Minibinder variants against ThiS

The binder covers a face of the thiamine biosynthesis protein ThiS from Xanthomonadaceae that is made of several strands and their neighbouring loops, including the C-terminal tail. This surface mixes nonpolar side chains with polar and charged ones. The binder is a 94-residue miniprotein that meets it mainly with its second and third helices. All structures and binding outcomes described here come from computation, and none has been measured.

Target sequence: MKVEVSLFGAFRGHEPGDRVALTLPEGARVAELREALTQHAQVHWPAAGSALLKYSAFASQSDVLREADALPADGQMAVLPPVSGG

Starting binder sequence: NIIYHPSPRAAREMRRALRRAGRRLARLRRLIRRVRTPAAGRLAGSLAELEEMRQYIAEFVRNGSEPPEDILTDIRFLTAYINRLQREIERELQ

The two are predicted to dock like this:
Amino acid sequence: MKVEVSLFGAFRGHEPGDRVALTLPEGARVAELREALTQHAQVHWPAAGSALLKYSAFASQSDVLREADALPADGQMAVLPPVSGG
Amino acid sequence: NIIYHPSPRAAREMRRALRRAGRRLARLRRLIRRVRTPAAGRLAGSLAELEEMRQYIAEFVRNGSEPPEDILTDIRFLTAYINRLQREIERELQ
């Protein structure tokens, strides 16, 4: 499945247009997206930028998603600074 | 050169939405001045990003142009995130 990730906050400035396209296995969830984006960032971003992904929030256009949530069918996601845990 | 011609009704509706968003941003900035939590710090940053996007959209509306869809999508992302942070802060104040 193809996913486009919009970059916000400290993640901005690392990609043209502040967006990155990733290809993930079908049925991927937020956890798989975090890992794929982390691997991408470890290659292409400064080390401080990729380290922030461990704690980052991932959102669809309607809500902040949890690690086990499925990715939205439209393949459009955002990565933002973390929210409080619970 | 203006290549987009929104109807007068659509332009008025967009201007009203921009004003409503501006009022919400002002209220949330007042809220976070009274709170010293990590969520308030992240909200301040996200409000600044949303204000920049609001100003971008306002420029297109003033010029009679339609805002790019990717900016509208980014506003939806930020709005969802801001809604979550606001709920966290309000929960902390109770």

Round 1. E88N, near the end of binder helix 3, ranks far worse than the starting design. The glutamate makes a hydrogen bond to S84 in the target's tail, whereas the asparagine variant cannot be placed on the target with confidence. Asparagine is shorter and uncharged, so it may fail to reach the serine, but without a reliable structure that remains a guess. E88 stays.

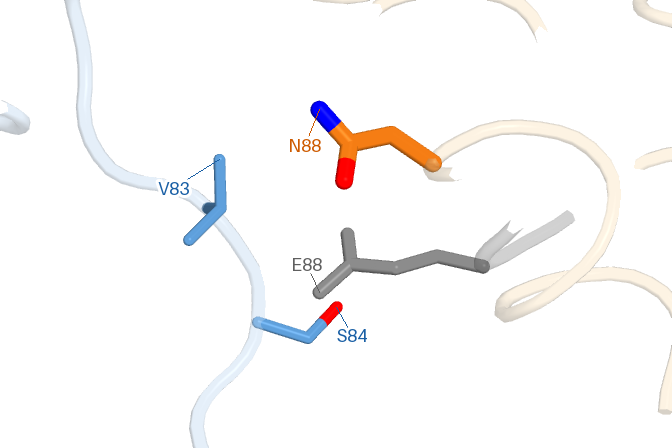
E88N is overlaid on the earlier design's pose near target V83 and S84, with the old side chain in gray, the new one in orange and target residues in blue. Only one of the repeated predictions is pictured each time, with dashes for its possible hydrogen bonds; the description keeps to bonds found in a majority of the models.

Round 2. With A80Y in helix 3, the modelled interaction gets much weaker. The binder's alanine rests against target loop residues S62 and D63, and the tyrosine variant has no dependable binding arrangement. A plausible reading is that a large ring does not fit where a methyl group lets the helix lie close to the loop. The starting design remains the best design so far.

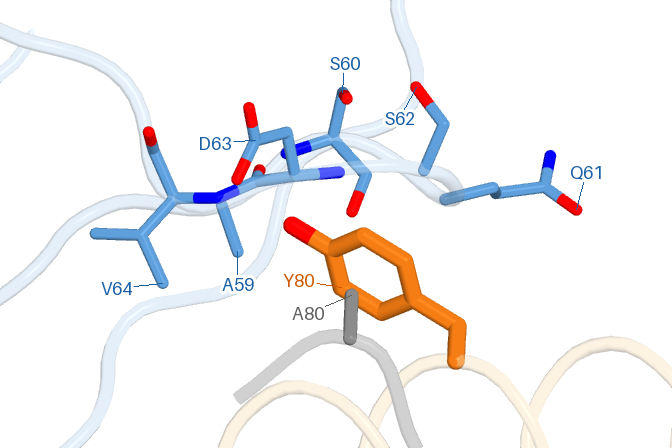
A80Y is superimposed on the earlier design's pose beside target residues A59 to V64.

Round 3. Y81F, also in helix 3, scores far above the best design so far. The tyrosine lies against target L80, P81 and V83 and hydrogen-bonds to the backbone of P81. Phenylalanine lacks the hydroxyl, and it settles among target A57, A59, V64, A78 and L80 as the binder shifts position. That patch is nonpolar, so it probably suits a plain ring better than one with a hydroxyl that needs a partner.

The shift also affects helix 2. Binder E49 gives up its hydrogen bond to the target G9 backbone and its salt bridge with target R12, and now touches target L80. Binder Y56 gains contact with target F8 and R12, while binder R42 leaves target P82. Y81F is carried forward.

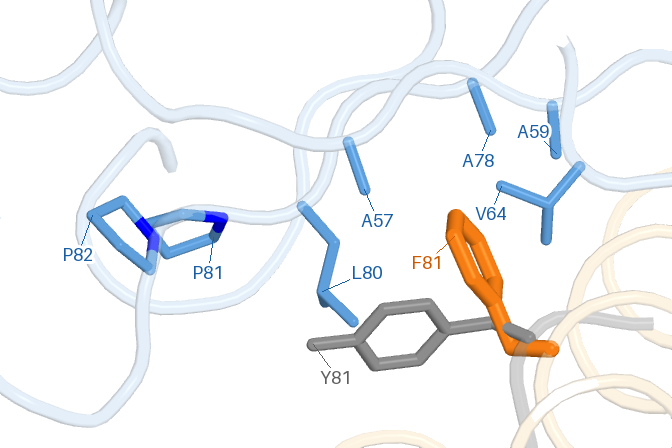
Y81F is shown with target A57, A59, V64, A78, L80, P81 and P82.

Round 4. F77Q in helix 3 is expected to hurt binding severely. The phenylalanine spans the middle of the site, touching target S6, F8, S60, Q61, Q76, M77 and A78. With glutamine, the prediction gives no trustworthy placement of the binder. A flexible polar amide is probably a poor substitute for a broad ring lying across the strands, and F77 is kept.

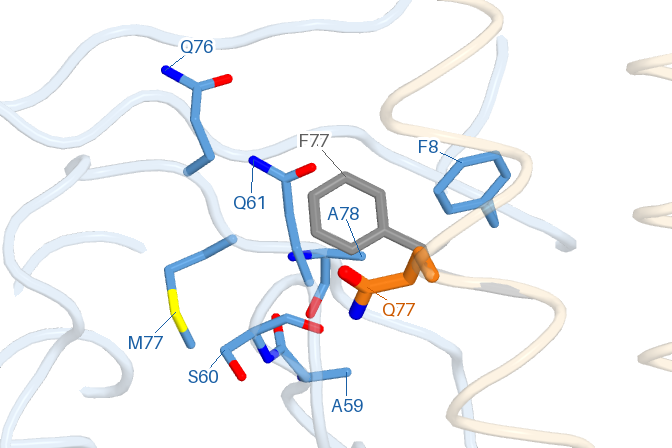
F77Q is laid over the earlier design's pose, among target F8, A59 to Q61 and Q76 to A78.

Round 5. E49G + F77Y, in helices 2 and 3, ranks far worse than the best design so far. Binder E49 leans on target L80, while the glycine only grazes target V83. The tyrosine keeps much of the phenylalanine's footprint and adds a hydrogen bond to the target M77 backbone, but loses target S6 and Q76. Glycine may loosen helix 2 as well as removing a contact, and the hydroxyl may displace the ring. Because the mutations come together, neither can be blamed alone, and both are dropped.

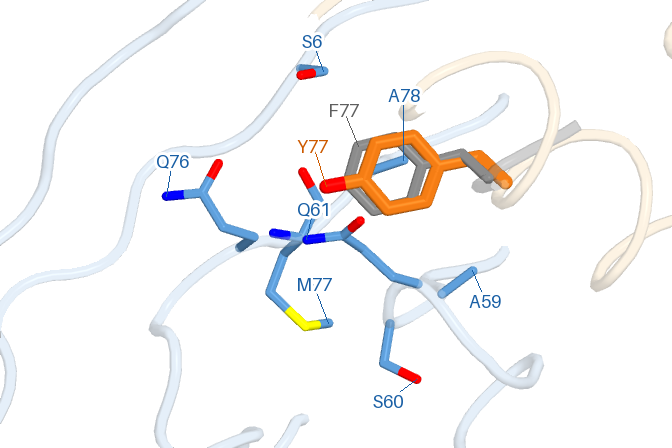
F77Y is shown with target S6, A59 to Q61 and Q76 to A78.

Round 6. D70R, at the start of helix 3, makes the modelled interaction stronger. The aspartate forms a salt bridge with target R19. The arginine still lies against R19, despite their like charges, and reaches target E4 for a salt bridge and target S6 for a hydrogen bond. Binder D74 also loses its salt bridge to target R19. This edge of the target carries both charges, so the gain could come from the new contacts or from removing an acid near target E4. D70R is carried forward.

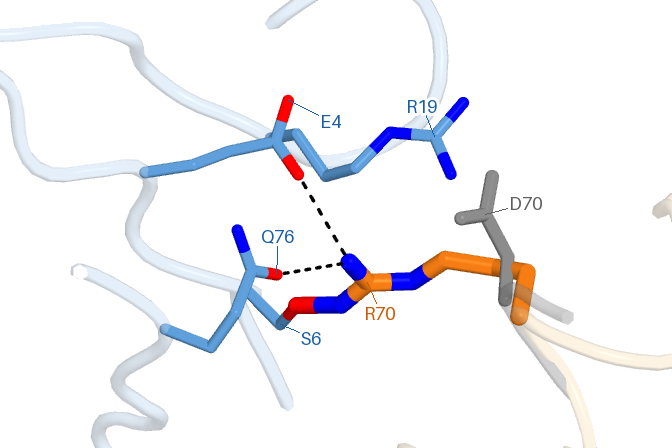
D70R appears alongside target E4, S6, R19 and Q76.

Round 7. A80H in helix 3 scores below the best design so far. In the current pose the alanine touches target D63. Histidine contacts target S62 and D63 and hydrogen-bonds to the backbone of Q61 and S62. Elsewhere, binder T73 gains a hydrogen bond to target Q61 and binder F77 reaches target A59, but binder F81 loses target A78. Taken with A80Y, this suggests that bulk here disturbs the seating of the helix, at a cost that extra hydrogen bonds do not repay. Alanine stays.

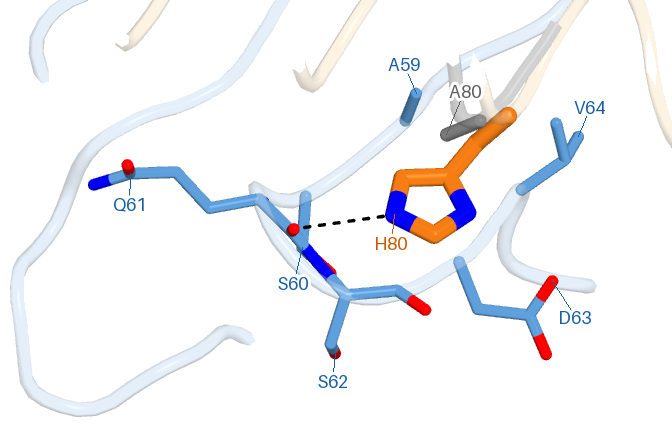
A80H is drawn next to the target stretch from A59 to V64.

Round 8. R84K in helix 3 leaves the ranking about where it is. Both side chains rest on target V64, presumably through the nonpolar stem that they share, so the kind of charged tip seems to matter little. Binder R70 loses its hydrogen bond to target S6 with no evident penalty. The design keeps R84.

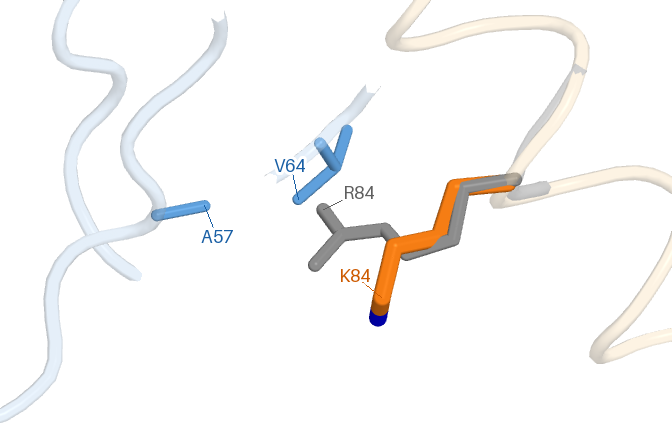
R84K is shown with target A57 and V64.

Round 9. E66N, in the binder loop before helix 3, is expected to make little difference. A salt bridge with target R19 becomes a hydrogen bond to the same residue, and the bond from binder R70 to target S6 again disappears. A neutral polar partner appears to serve target R19 about as well as an acid. E66 is retained.

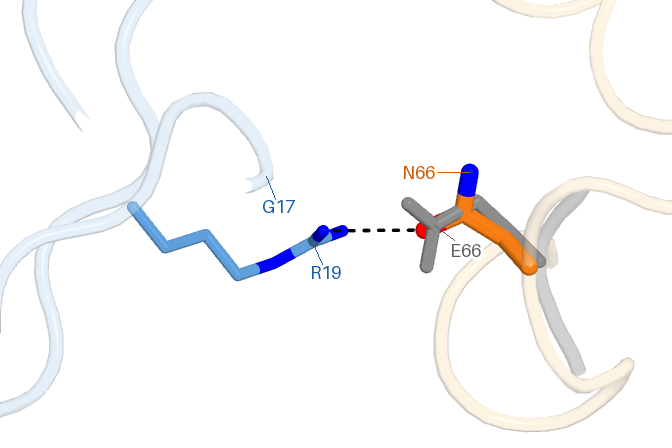
E66N appears near target G17 and R19.

Round 10. G41T in helix 2 scores about level with the best design so far. Neither glycine nor threonine makes a lasting contact with the target, which probably explains the result. The hydrogen bond between binder R70 and target S6 is lost once more, further suggesting that it contributes little. The mutation is not taken up.

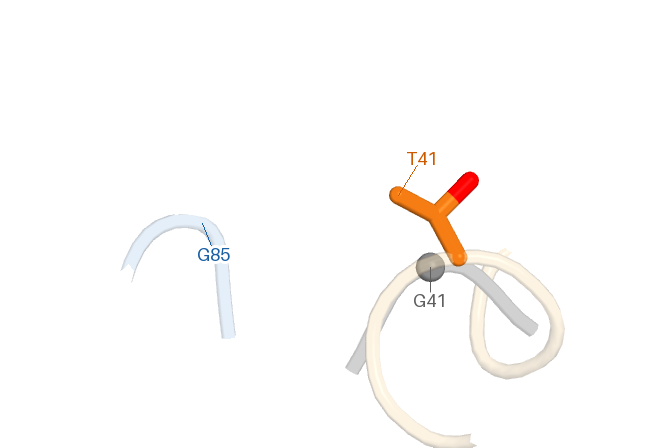
G41T is shown with target G85.

Round 11. E49Q + D74K, in helices 2 and 3, ranks better than the best design so far. Glutamine keeps the glutamate's contact with target L80, adds target V83 and hydrogen-bonds to the target P81 backbone. Its amide can donate a hydrogen bond to a backbone carbonyl, which a charged glutamate cannot do. Lysine touches target F8 as the aspartate does, but puts a positive charge near target R19, and binder R70 loses its bond to target S6. The glutamine's hold on the tail is an appealing explanation, although neither mutation is tested alone. Both are carried forward.

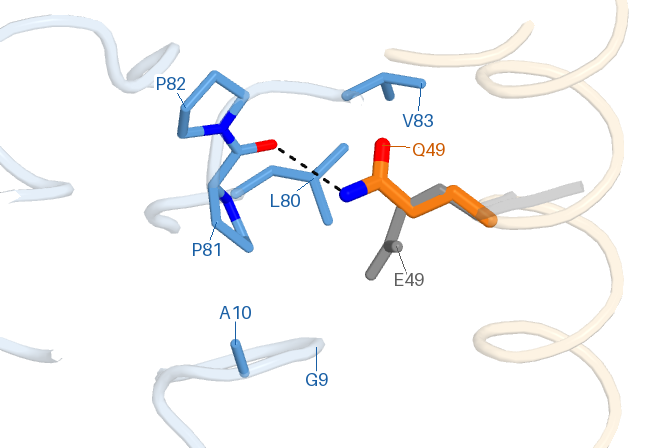
E49Q is drawn with target G9, A10 and L80 to V83.

Round 12. With R70Q in helix 3, the modelled interaction is essentially unchanged. The arginine's salt bridge with target E4 goes, and so does its like-charge approach to target R19, with which glutamine forms a hydrogen bond instead. These effects may cancel. It is also possible that removing the aspartate matters more in round 6 than adding a positive charge. R70 stays.

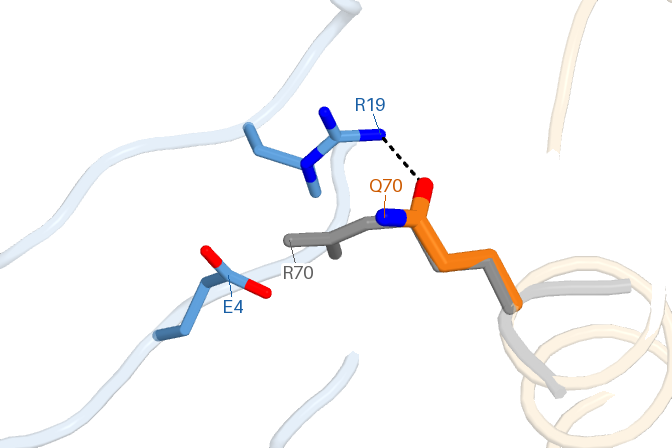
R70Q is shown with target E4 and R19.

Round 13. L50N in helix 2 ranks about the same as the best design so far. Leucine only brushes target L80, and asparagine has no persistent target contact, while binder M53 now reaches target L80. The position seems marginal to the interface, and the methionine may cover any small loss. The design keeps L50.

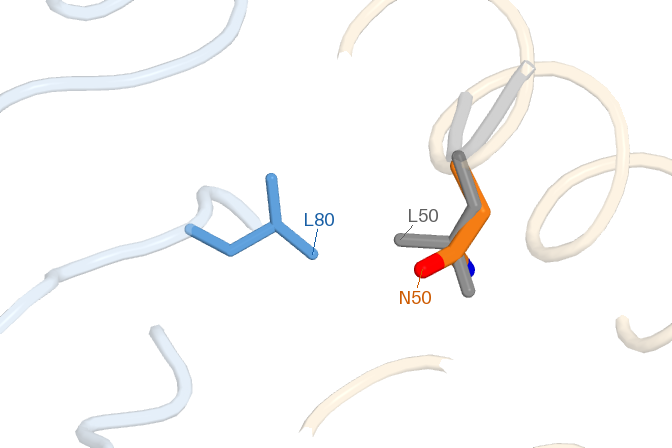
L50N appears with target L80.

Round 14. F77V in helix 3 is expected to hurt binding. The ring covers target S6, F8, A59 to Q61 and Q76 to A78, whereas valine reaches only A78. Binder F81 also loses target A78, the salt bridge between binder E52 and target R12 breaks, and binder K74 no longer lies close to target R19. Nonpolar character alone appears insufficient here, probably because a small branched side chain cannot span the same surface. F77 is retained.

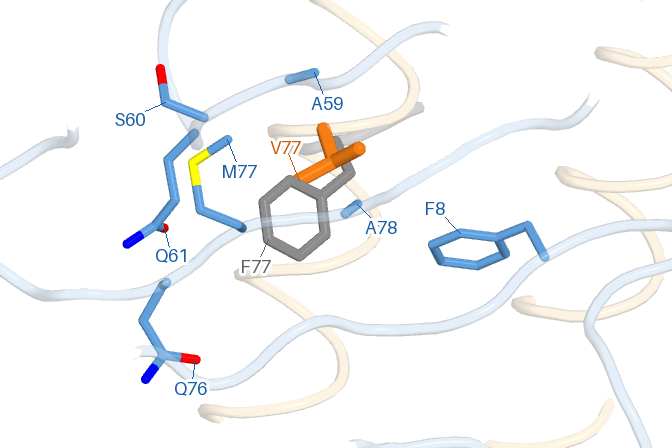
F77V is shown among target F8, A59 to Q61 and Q76 to A78.

Round 15. G41L in helix 2 scores much the same as the best design so far. Like glycine and threonine, leucine finds no stable contact with the target. A larger nonpolar side chain apparently offers nothing when it has no surface to cover, and G41 stays.

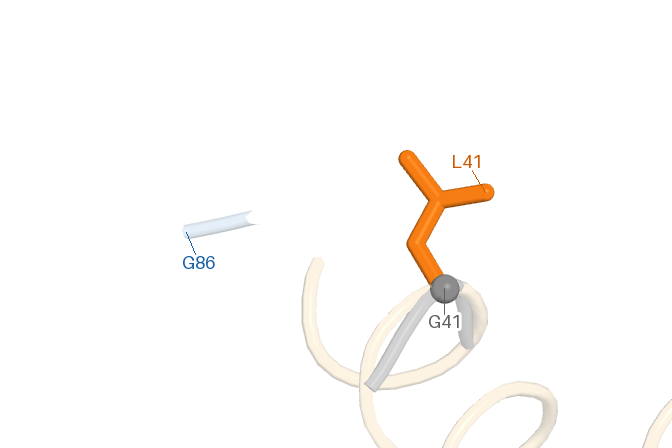
G41L is drawn with target G86.

Round 16. R42L in helix 2 makes the modelled interaction far weaker. The arginine has only glancing contact with target V83 and G86, and the leucine has similarly faint contact with target P81, P82 and V83. Binder Q49 loses its hydrogen bond to the target P81 backbone. The arginine may help to position the tail, but these contacts do not account well for so large a drop. R42 is kept.

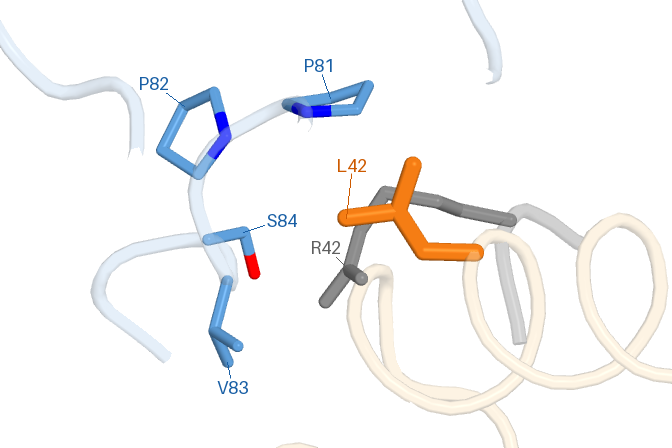
R42L is shown near target P81 to S84, with the old binder overlaid on the new pose.

The best design overall is the one from round 11, which carries E49Q + D70R + D74K + Y81F. It ranks far better than the starting design, and its interface is predicted with confidence.

Final binder sequence: NIIYHPSPRAAREMRRALRRAGRRLARLRRLIRRVRTPAAGRLAGSLAQLEEMRQYIAEFVRNGSEPPERILTKIRFLTAFINRLQREIERELQ

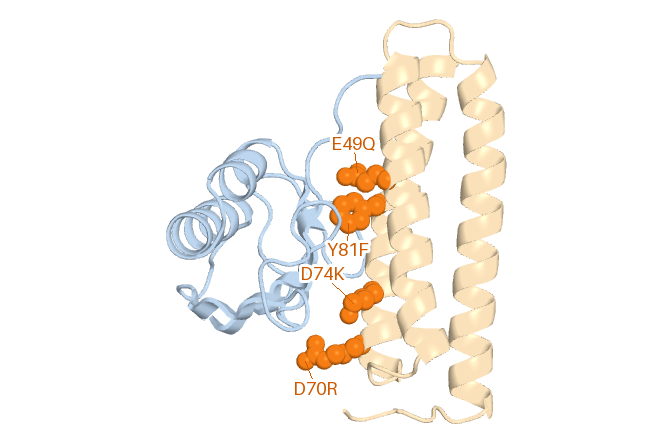
The whole final complex is shown with the target in pale blue, the binder in pale orange and the side chains that differ from the start as orange spheres.

Against this face of ThiS, the predictions favor an interface built around two phenylalanines on binder helix 3. Binder F77 lies across the strands between target F8 and Q61, and binder F81 fills the nonpolar patch formed by target A57, A59, V64, A78 and L80. Beside them, binder position 80 does best as a small alanine. On helix 2, the preferred design has Q49 bonding to the backbone of the target's tail, a choice supported only in combination with binder K74. The predictions also favor keeping binder R42 and E88, although the reasons are less clear.

The edges allow more freedom. Binder position 70 does better with arginine than aspartate, and glutamine serves about as well as arginine. Position 84 accepts arginine or lysine, position 66 accepts glutamate or asparagine, and positions 41 and 50 are indifferent to the mutations tried. The binder changes that the predictions disfavor are a small or polar replacement for the ring at 77, a hydroxyl on the ring at 81, bulk at 80, leucine at 42, asparagine at 88, and the combination E49G + F77Y.